The antibody Fv in this study covers a mostly helical surface on TusA, a sulfurtransferase from Hyphomicrobiales. Its heavy chain lies mainly over a helix that presents a hydrophobic patch beside an aspartate and a histidine. Its light chain meets a second helix, rich in leucine, arginine and lysine, with a short loop leading into it.

The target sequence is: MIFGVSSTSLDLRGLNCPLPVLRTRKMLRRLAHGCRLIVECTDPLAVIDIPHLLRETGDTLEHQEASNGLFIFHIKRGKG

The starting antibody is: VH: QVQLVQSGAEVKKPGSSVKVSCKASGYTFNKYYLHWVRQAPGQGLEWMGVIVPLFSITDYNQRFKGRVTITADESTSTAYMELSSLRSEDTAVYYCARAERKLSAFYYWGQGTLVTVSS VL: DIVMTQTPLSLSVTPGQPASISCRSSRSLLIDDEEDQLHWYLQKPGQSPQLLIYKASNRFIGVPDRFSGSGSGTDFTLKISRVEAEDVGVYYCSQTVTTLVTFGQGTKLEIK

This is the structural model for those sequences.
Amino acid sequence: MIFGVSSTSLDLRGLNCPLPVLRTRKMLRRLAHGCRLIVECTDPLAVIDIPHLLRETGDTLEHQEASNGLFIFHIKRGKG
Amino acid sequence: QVQLVQSGAEVKKPGSSVKVSCKASGYTFNKYYLHWVRQAPGQGLEWMGVIVPLFSITDYNQRFKGRVTITADESTSTAYMELSSLRSEDTAVYYCARAERKLSAFYYWGQGTLVTVSS
Amino acid sequence: DIVMTQTPLSLSVTPGQPASISCRSSRSLLIDDEEDQLHWYLQKPGQSPQLLIYKASNRFIGVPDRFSGSGSGTDFTLKISRVEAEDVGVYYCSQTVTTLVTFGQGTKLEIK
């Protein structure tokens, strides 16, 4: 378990489905409860697939941004 | 209670077109994938294509070479599959099915629509 | 195209006895060392297909625990620990490794 409010970045720009989902899931499995993950994607399908992944894993989507083909997901790790 | 309710059976002549509807309920229509799969009498399952209603993004099985058009109407939560230039080999039951993510299993299926192509 | 091959194509089972169905793919279905994109469906007589097992071994909601899936890569197995009359139908494996979804030929399960 990693203490405190730490933030990890995951750059998935240029990757297409299914890699954004699979790489996000791998990273989340490594993070302790309460840690934050920032995921950057360019695949527009991530807007559907990442939220569905998080419902499956029990992690929280705290914030989501979209600008000029860049999609950013701010995720908080739930109980592992 | 996710439900996918399809339009009724159709009898068509060769060379014509058919448009099958799939009305969705029990979920947020544009947050999921809708696939179309057909099954000829006594045969297995054949994937036809998919739509992502949120973006109107489609992908098709190349075997159909542009004869298939999949559309969606968010205001009625209904997807459509249109198959043109019908042949007798297109006689089949046509299913819509919902998937949760790109490249996932089909969790919920419509009841199927029999399309018979005969002269 | 990824070819999915099922064996046997037909299976006749006494009620209460186990059954086993094999599915082989022409390519590995394990993506990114993370998920096997292999799924099992049952189509009961006169019905639509219904999902049984997703991602090789995960039982879909409402599916009895007598159904189990195993395997990875190219070789997968569906097992029914004790066959019941309601289990009759055609079983299909399917892959979703690419957008072009393909299915096995089906395995017809009957009660003898």
């Amino acid at each position: 378990m990693i203490f405190g409010v730490s933030s990890t970045s995951l750059d998935l720009r240029g990757l297409n489905c299914p890699l954004p989902v699979l790489r996000t899931r791998k990273m989340l499995r490594r993070l302790a409860h309460g840690c934050r993950l920032i995921v950057e994607c360019t695949d527009p399908l991530a807007v559907i697939d990442i939220p569905h992944l998080l419902r499956e894993t029990g992690d929280t989507l705290e914030h989501q941004e979209a600008s000029n083909g860049l999609f950013i997901f701010h995720i908080k790790r739930g109980k592992g | 209670q996710v439900q996918l309710v399809q339009s009724g059976a159709e009898v068509k002549k060769p060379g014509s077109s058919v448009k099958v509807s799939c009305k969705a309920s029990g979920y947020t229509f544009n947050k999921y994938y809708l696939h179309w799969v057909r099954q000829a009498p006594g045969q297995g399952l054949e994937w036809m294509g998919v739509i992502v209603p949120l973006f109107s993004i489609t992908d098709y099985n190349q075997r159909f070479k542009g004869r298939v058009t999949i559309t969606a109407d968010e205001s009625t939560s209904t997807a459509y599959m249109e198959l043109s230039s019908l042949r007798s080999e297109d006689t089949a039951v046509y299913y819509c099915a919902r998937a949760e993510r790109k490249l996932s299993a089909f969790y919920y299926w419509g009841q199927g629509t029999l399309v018979t192509v005969s002269s | 195209d990824i070819v999915m091959t099922q064996t046997p194509l037909s299976l006749s089972v006494t009620p209460g006895q186990p059954a086993s169905i094999s599915c082989r793919s022409s390519r590995s279905l394990l993506i990114d060392d993370e998920e096997d994109q292999l799924h099992w469906y049952l189509q009961k007589p006169g019905q639509s297909p219904q999902l049984l097992i997703y991602k090789a071994s995960n039982r879909f909601i409402g599916v009895p625990d007598r159904f189990s899936g195993s395997g990875s890569g190219t070789d997968f197995t569906l097992k029914i620990s004790r066959v019941e009359a309601e289990d009759v139908g055609v079983y299909y494996c399917s892959q979703t490794v690419t957008t072009l979804v393909t299915f096995g030929q089906g395995t017809k399960l009957e009660i003898k």

Antibody residues carry H: for the heavy chain or L: for the light chain, and target residues have no prefix. Numbering runs sequentially along each chain and follows no antibody scheme. All structures and binding changes here are computed predictions, not experimental observations. Each mutant is built on and compared with the template, the best design so far.

The first mutant is L:I31L/K55R. L:I31, in CDR-L1, rests against P18 and L22, while L:K55, in CDR-L2, sits near the similarly charged R25. The pair is predicted to be harmless, with no real gain, so the template stays. The leucine only grazes L22, and the arginine forms a salt bridge with E56 while remaining near R25. That bridge may offset the lost packing.

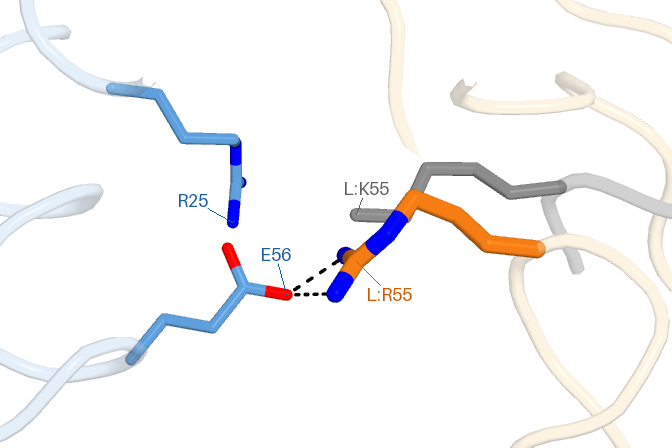
L:K55R beside R25 and E56, with the old side chain in gray, the new one in orange and target residues in blue. In every panel, a dashed line is a polar contact in that particular model; some don't hold up in repeat predictions, and the text doesn't count them.

Next, H:F55T/L:I31G changes a CDR-H2 phenylalanine that covers P44 and I48, along with the isoleucine on P18 and L22. This is predicted to be very harmful, and the antibody can no longer be placed reliably on the target. Trimming hydrophobic side chains over both helices at once probably leaves too little surface buried.

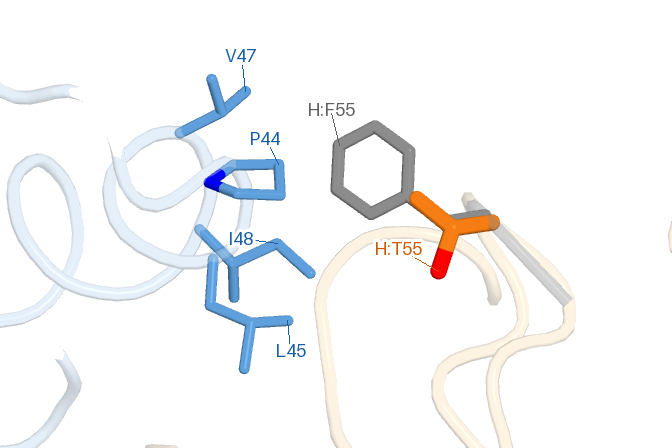
H:F55T overlaid on the template's pose, near P44, L45, V47 and I48.

In H:Y32K/Y33I/Y107G/L:E35K, the CDR-H1 swaps replace H:Y32, which leans on H52, and H:Y33, which contacts L45 and I48 and hydrogen-bonds to D49. H:Y107 just brushes E56, and L:E35 touches L22 and pairs with R25. The prediction is that the combination is severely harmful. No dependable pose emerges, so blame is hard to assign, although isoleucine cannot keep the tyrosine's hydrogen bond and a lysine should repel R25.

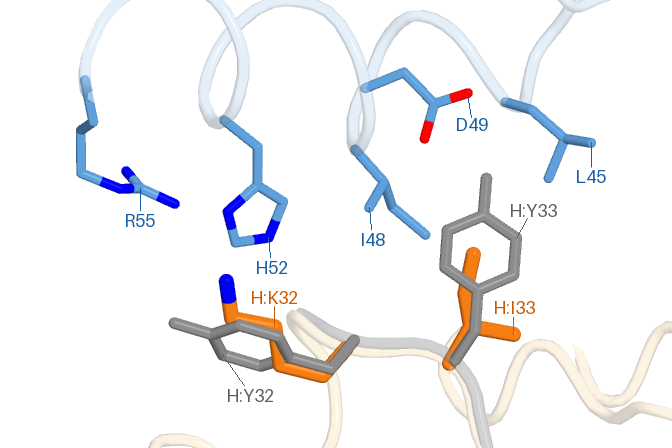
H:Y33I and H:Y32K overlaid on the template's pose, with L45, I48, D49, H52 and R55.

H:R101T/L:I31L combines the earlier leucine swap over P18 and L22 with one in CDR-H3. H:R101 lies against V21, D49 and H52 and bridges to E56, but its charge is also close to R25. The mutant is predicted to be harmless and is not adopted. Threonine keeps D49 and H52, and the leucine keeps L22. Relief from R25 may roughly pay for the lost salt bridge and packing.

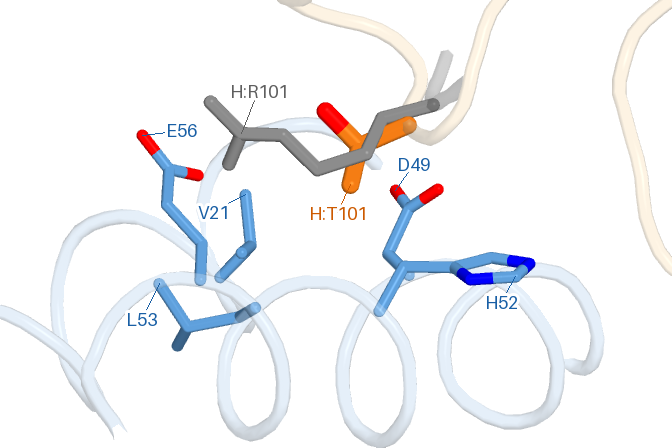
H:R101T among V21, D49, H52, L53 and E56.

The mutant H:Y32L/E100T/L:I31Q/D32W alters both chains. H:Y32 contacts H52, and H:E100 skims I48 and H52. L:I31 covers P18 and L22, while L:D32 touches L19 and forms salt bridges with R23 and K26. Together the swaps are predicted to be very harmful. The pose becomes too uncertain to read, but losing an acid beside the basic helix and a ring beside H52 are both plausible costs.

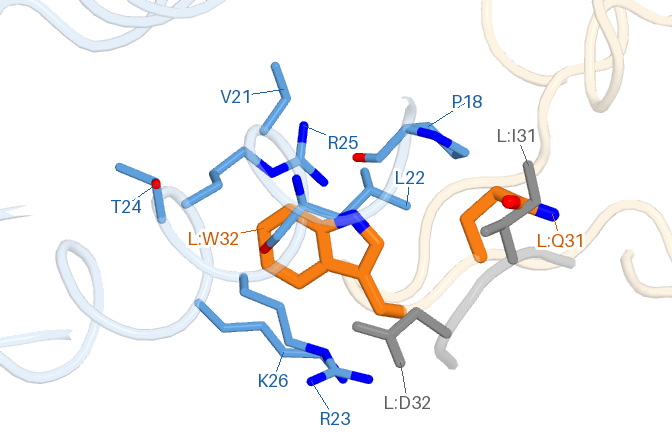
L:D32W and L:I31Q overlaid on the template's pose, near P18, L22, R23 and K26.

H:Y33Q is a lone swap of the tyrosine that lies across L45, I48 and D49 and hydrogen-bonds to the aspartate. It is predicted to be very harmful by itself, leaving no credible pose. Glutamine can also donate a hydrogen bond, so the site probably needs the rigid ring as well, to cover the hydrophobic patch while aiming a hydroxyl at D49.

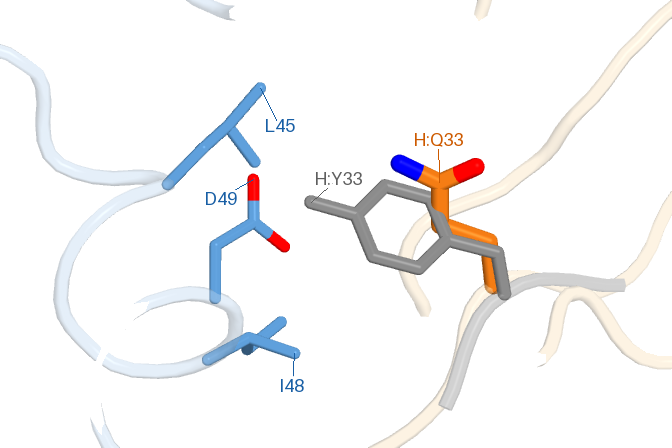
H:Y33Q overlaid on the template's pose, with L45, I48 and D49.

H:F55L/R101M replaces the phenylalanine on P44 and I48 and the arginine that touches V21, D49 and H52 between R25 and E56. The pair is predicted to be helpful and becomes the template. Leucine settles on P44 and L45, while methionine keeps the arginine's packing and adds L53. A long, neutral chain seems to fill this spot better than threonine while also avoiding repulsion from R25, though the two swaps cannot be credited separately.

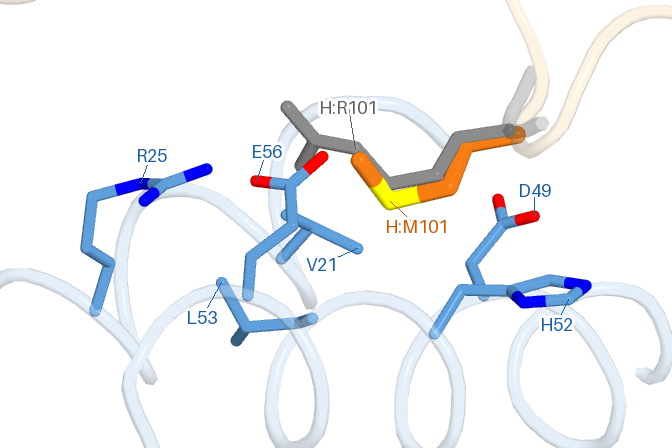
H:R101M surrounded by V21, R25, D49, H52, L53 and E56.

One position along, H:K102A shortens a lysine whose side chain touches C17 and L45 and whose backbone hydrogen-bonds to D49. The swap is predicted to be helpful, and it is carried forward. Alanine retains the backbone bond and meets P18, while H:L103 gains L22 and H:I57 gains L45. A few other contacts fade, but the small residue probably lets the loop settle without burying a charge.

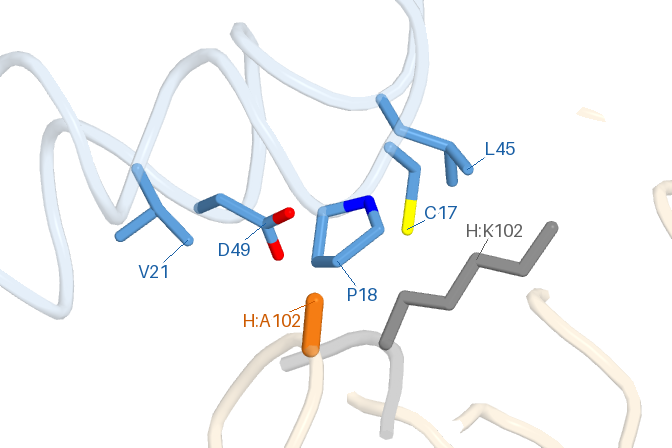
H:K102A with C17, P18, V21, L45 and D49.

H:I57F changes the CDR-H2 isoleucine that now touches L45. Predicted to be helpful, it joins the template. Phenylalanine has the same partner, and elsewhere H:K31 reaches I48 and H:M101 reaches E56. The broader ring probably covers L45 more fully.

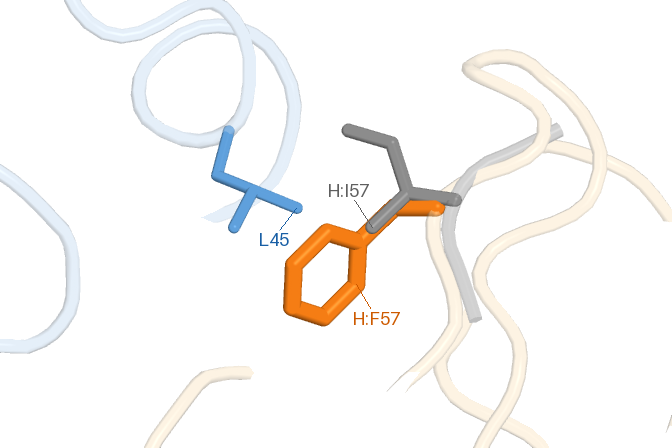
H:I57F next to L45.

In H:L55F/F57R/E100T/M101P, the first two positions cover P44 and L45 between them, H:E100 touches H52, and H:M101 spans D49, H52, L53 and E56. This set is predicted to be very harmful. H:F55 adds I48 and H:R57 gains a salt bridge to D43, but proline loses L53 and E56, and neighboring residues lose packing on I48 and D49. Proline may distort CDR-H3, and a charge may sit poorly over L45.

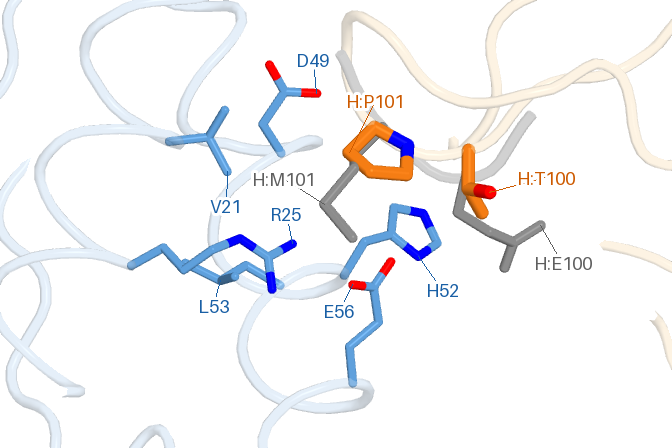
H:M101P and H:E100T near V21, R25, D49, H52, L53 and E56.

H:Y32D/Y33G/L55I/L103A swaps the tyrosines that contact H52, I48 and D49, the leucine on P44 and L45, and the CDR-H3 leucine on P18 and L22. The result is predicted to be strongly harmful. Aspartate hydrogen-bonds to H52 and isoleucine adds V47, but glycine and alanine hardly reach the target. Losing H:Y33 could be explanation enough, given the lone swap there.

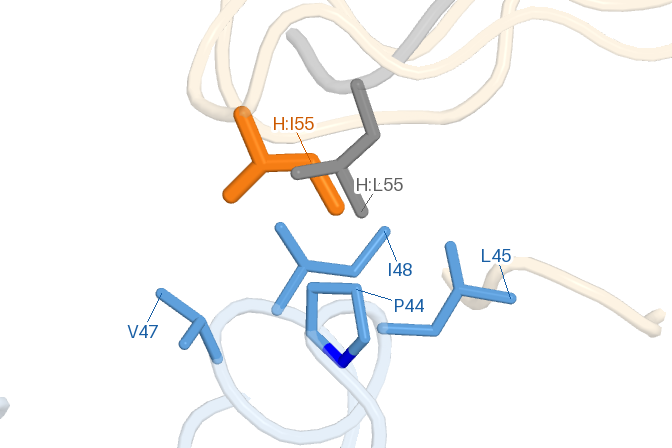
H:L55I against P44, L45, V47 and I48.

The next mutant is H:V52I/L103I/L:D32Y/E35Q. In the current template, H:V52 touches L45 and I48, H:L103 touches P18 and L22, L:D32 lies against K26, and L:E35 pairs with R25. These swaps are predicted to be harmful. H:I52 keeps only I48 and H:I103 only P18, the tyrosine moves onto L19 and L22, and glutamine loses the salt bridge. Poorer fit and weaker attraction to the basic helix may both contribute.

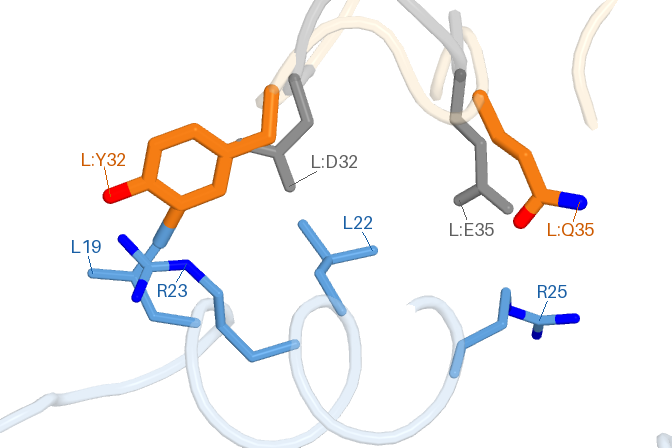
L:D32Y and L:E35Q near L19, L22, R23 and R25, with the template overlaid on the mutant's pose.

In H:A99S/L:I31L/Q37S/T98S, only L:I31 starts with a steady target contact, on L22. The combination is predicted to be helpful, and all four swaps enter the template. Leucine stays on L22, and none of the serines engages the target consistently. Elsewhere H:Y33 regains L45 and H:L55 gains I48, while H:V52 lets go of L45 and H:M101 of E56. These contacts do not clearly explain the gain, which may come from small shifts in the loops.

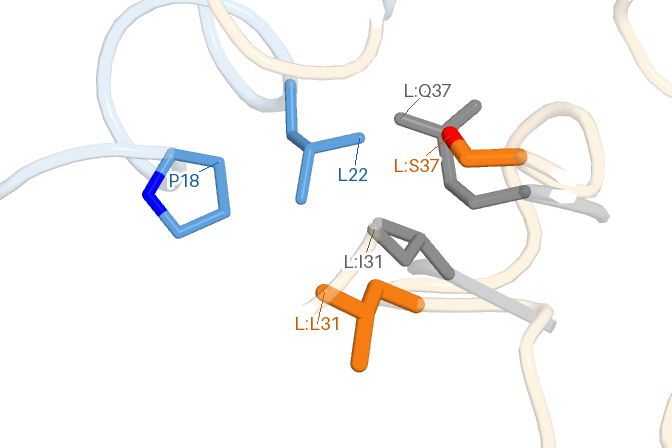
L:I31L and L:Q37S with P18 and L22, the template overlaid on the mutant's pose.

H:F57W/L:L31W puts tryptophan in place of the residues on L45 and L22, respectively. The change is predicted to be harmless but no improvement, so the template stands. Both rings keep those partners and L:W31 adds P18, while H:Y33 and H:L55 give up some packing. Both sites appear to have room for extra bulk.

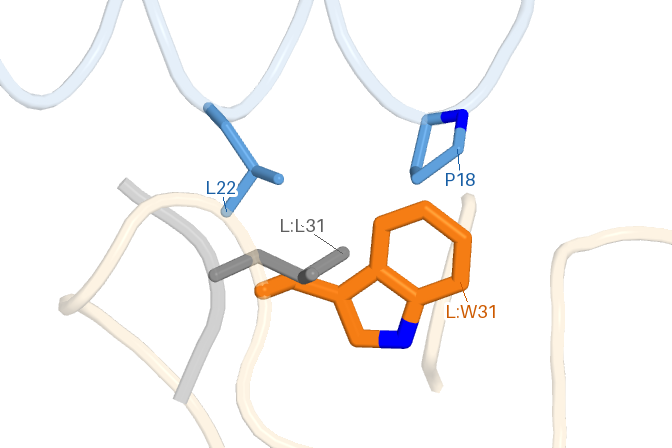
L:L31W beside P18 and L22.

L:V101A trims a CDR-L3 valine that has no lasting contact with the target. It is predicted to be harmless and is not kept. Alanine makes no steady contact either. In CDR-L1, L:D33 gains a salt bridge to R25 as L:E34 loses one to R29, which suggests that this acidic loop can trade partners at little cost.

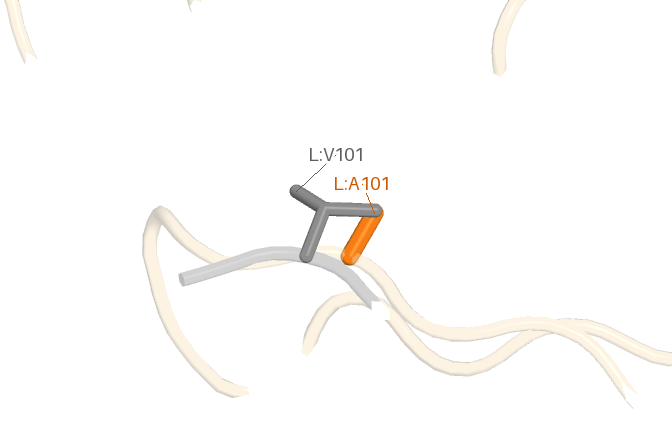
L:V101A, with no target residue close enough to be drawn.

H:Y32T/L55F replaces the tyrosine on H52 and restores phenylalanine where leucine covers P44, L45 and I48. The pair is predicted to be very harmful. Phenylalanine keeps those contacts and adds V47, but threonine leaves H52, and the backbone hydrogen bond from H:K31 to H52 disappears. Because the starting design accommodates phenylalanine, the missing tyrosine is the likelier cause, though neither swap is tested alone.

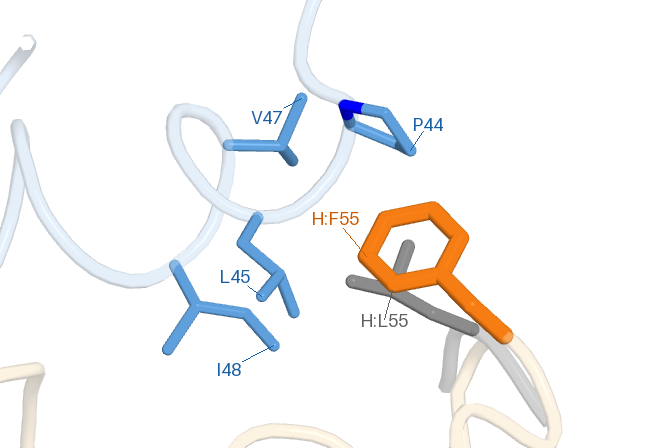
H:L55F over P44, L45, V47 and I48.

H:E100A removes a CDR-H3 acid that lightly brushes I48 and H52. This swap is predicted to be harmless, leaving the template as it is. Alanine rests against H52 and other contacts are unchanged, so the carboxylate seems to contribute little.

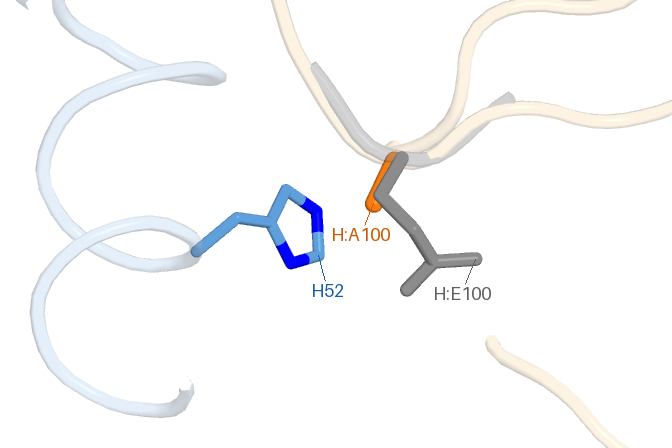
H:E100A beside H52.

In H:L54M/L103N/L:D32M/K55L, H:L54 starts on I48 and H:L103 on P18 and L22. L:D32 bridges to R23, and L:K55 to E56 while lying near R25. The mutant is predicted to be harmful. H:M54 holds I48 and L:M32 spreads over L19, L22 and R23, but asparagine scarcely reaches L22 and L:L55 leaves the target. The new packing apparently cannot make up for the lost salt bridges and the uncovered P18.

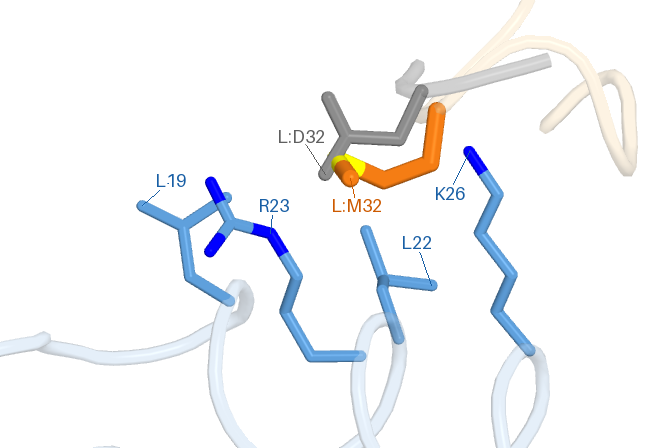
L:D32M near L19, L22, R23 and K26.

The best design is therefore the template carrying H:F55L/I57F/A99S/R101M/K102A and L:I31L/Q37S/T98S. It is predicted to bind far better than the starting antibody, and its interface is modelled with confidence.

Its sequence is: VH: QVQLVQSGAEVKKPGSSVKVSCKASGYTFNKYYLHWVRQAPGQGLEWMGVIVPLLSFTDYNQRFKGRVTITADESTSTAYMELSSLRSEDTAVYYCARSEMALSAFYYWGQGTLVTVSS VL: DIVMTQTPLSLSVTPGQPASISCRSSRSLLLDDEEDSLHWYLQKPGQSPQLLIYKASNRFIGVPDRFSGSGSGTDFTLKISRVEAEDVGVYYCSQTVSTLVTFGQGTKLEIK

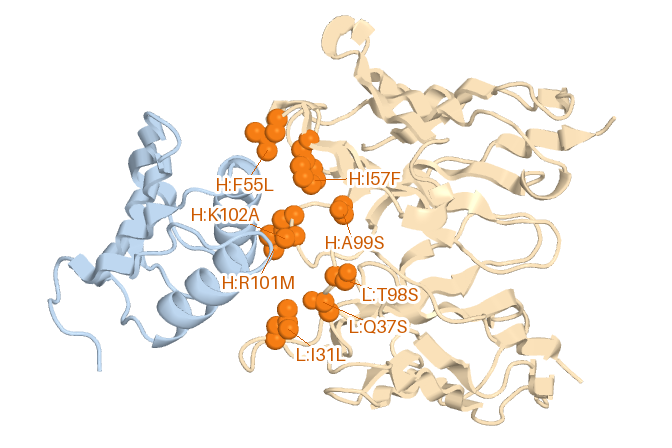
The final complex, with the target in pale blue, the antibody in pale orange and side chains that differ from the start as orange spheres.

Against this surface of TusA, the predictions favor hydrophobic cover over P44, L45 and I48, anchored by hydrogen bonds to D49 and H52. Tyrosine at H:33 is the clearest requirement. Tyrosine at H:32 also looks important, although it is only ever replaced alongside other residues. In CDR-H2, the favored arrangement is leucine at H:54 and H:55 with an aromatic ring at H:57. CDR-H3 does best with a long, neutral side chain at H:101, a small one at H:102 whose backbone can bond to D49, and leucine at H:103 over P18 and L22.

On the light chain, the predictions favor a hydrophobic residue at L:31 against L22, and acids at L:32, L:34 and L:35 facing the basic stretch from R23 to R29. Above all, they argue against removing the CDR-H1 tyrosines. On the weaker evidence of combined swaps, they also disfavor neutralizing or reversing the CDR-L1 acids, placing proline at H:101, and putting small or polar residues at H:55, H:103 or L:31.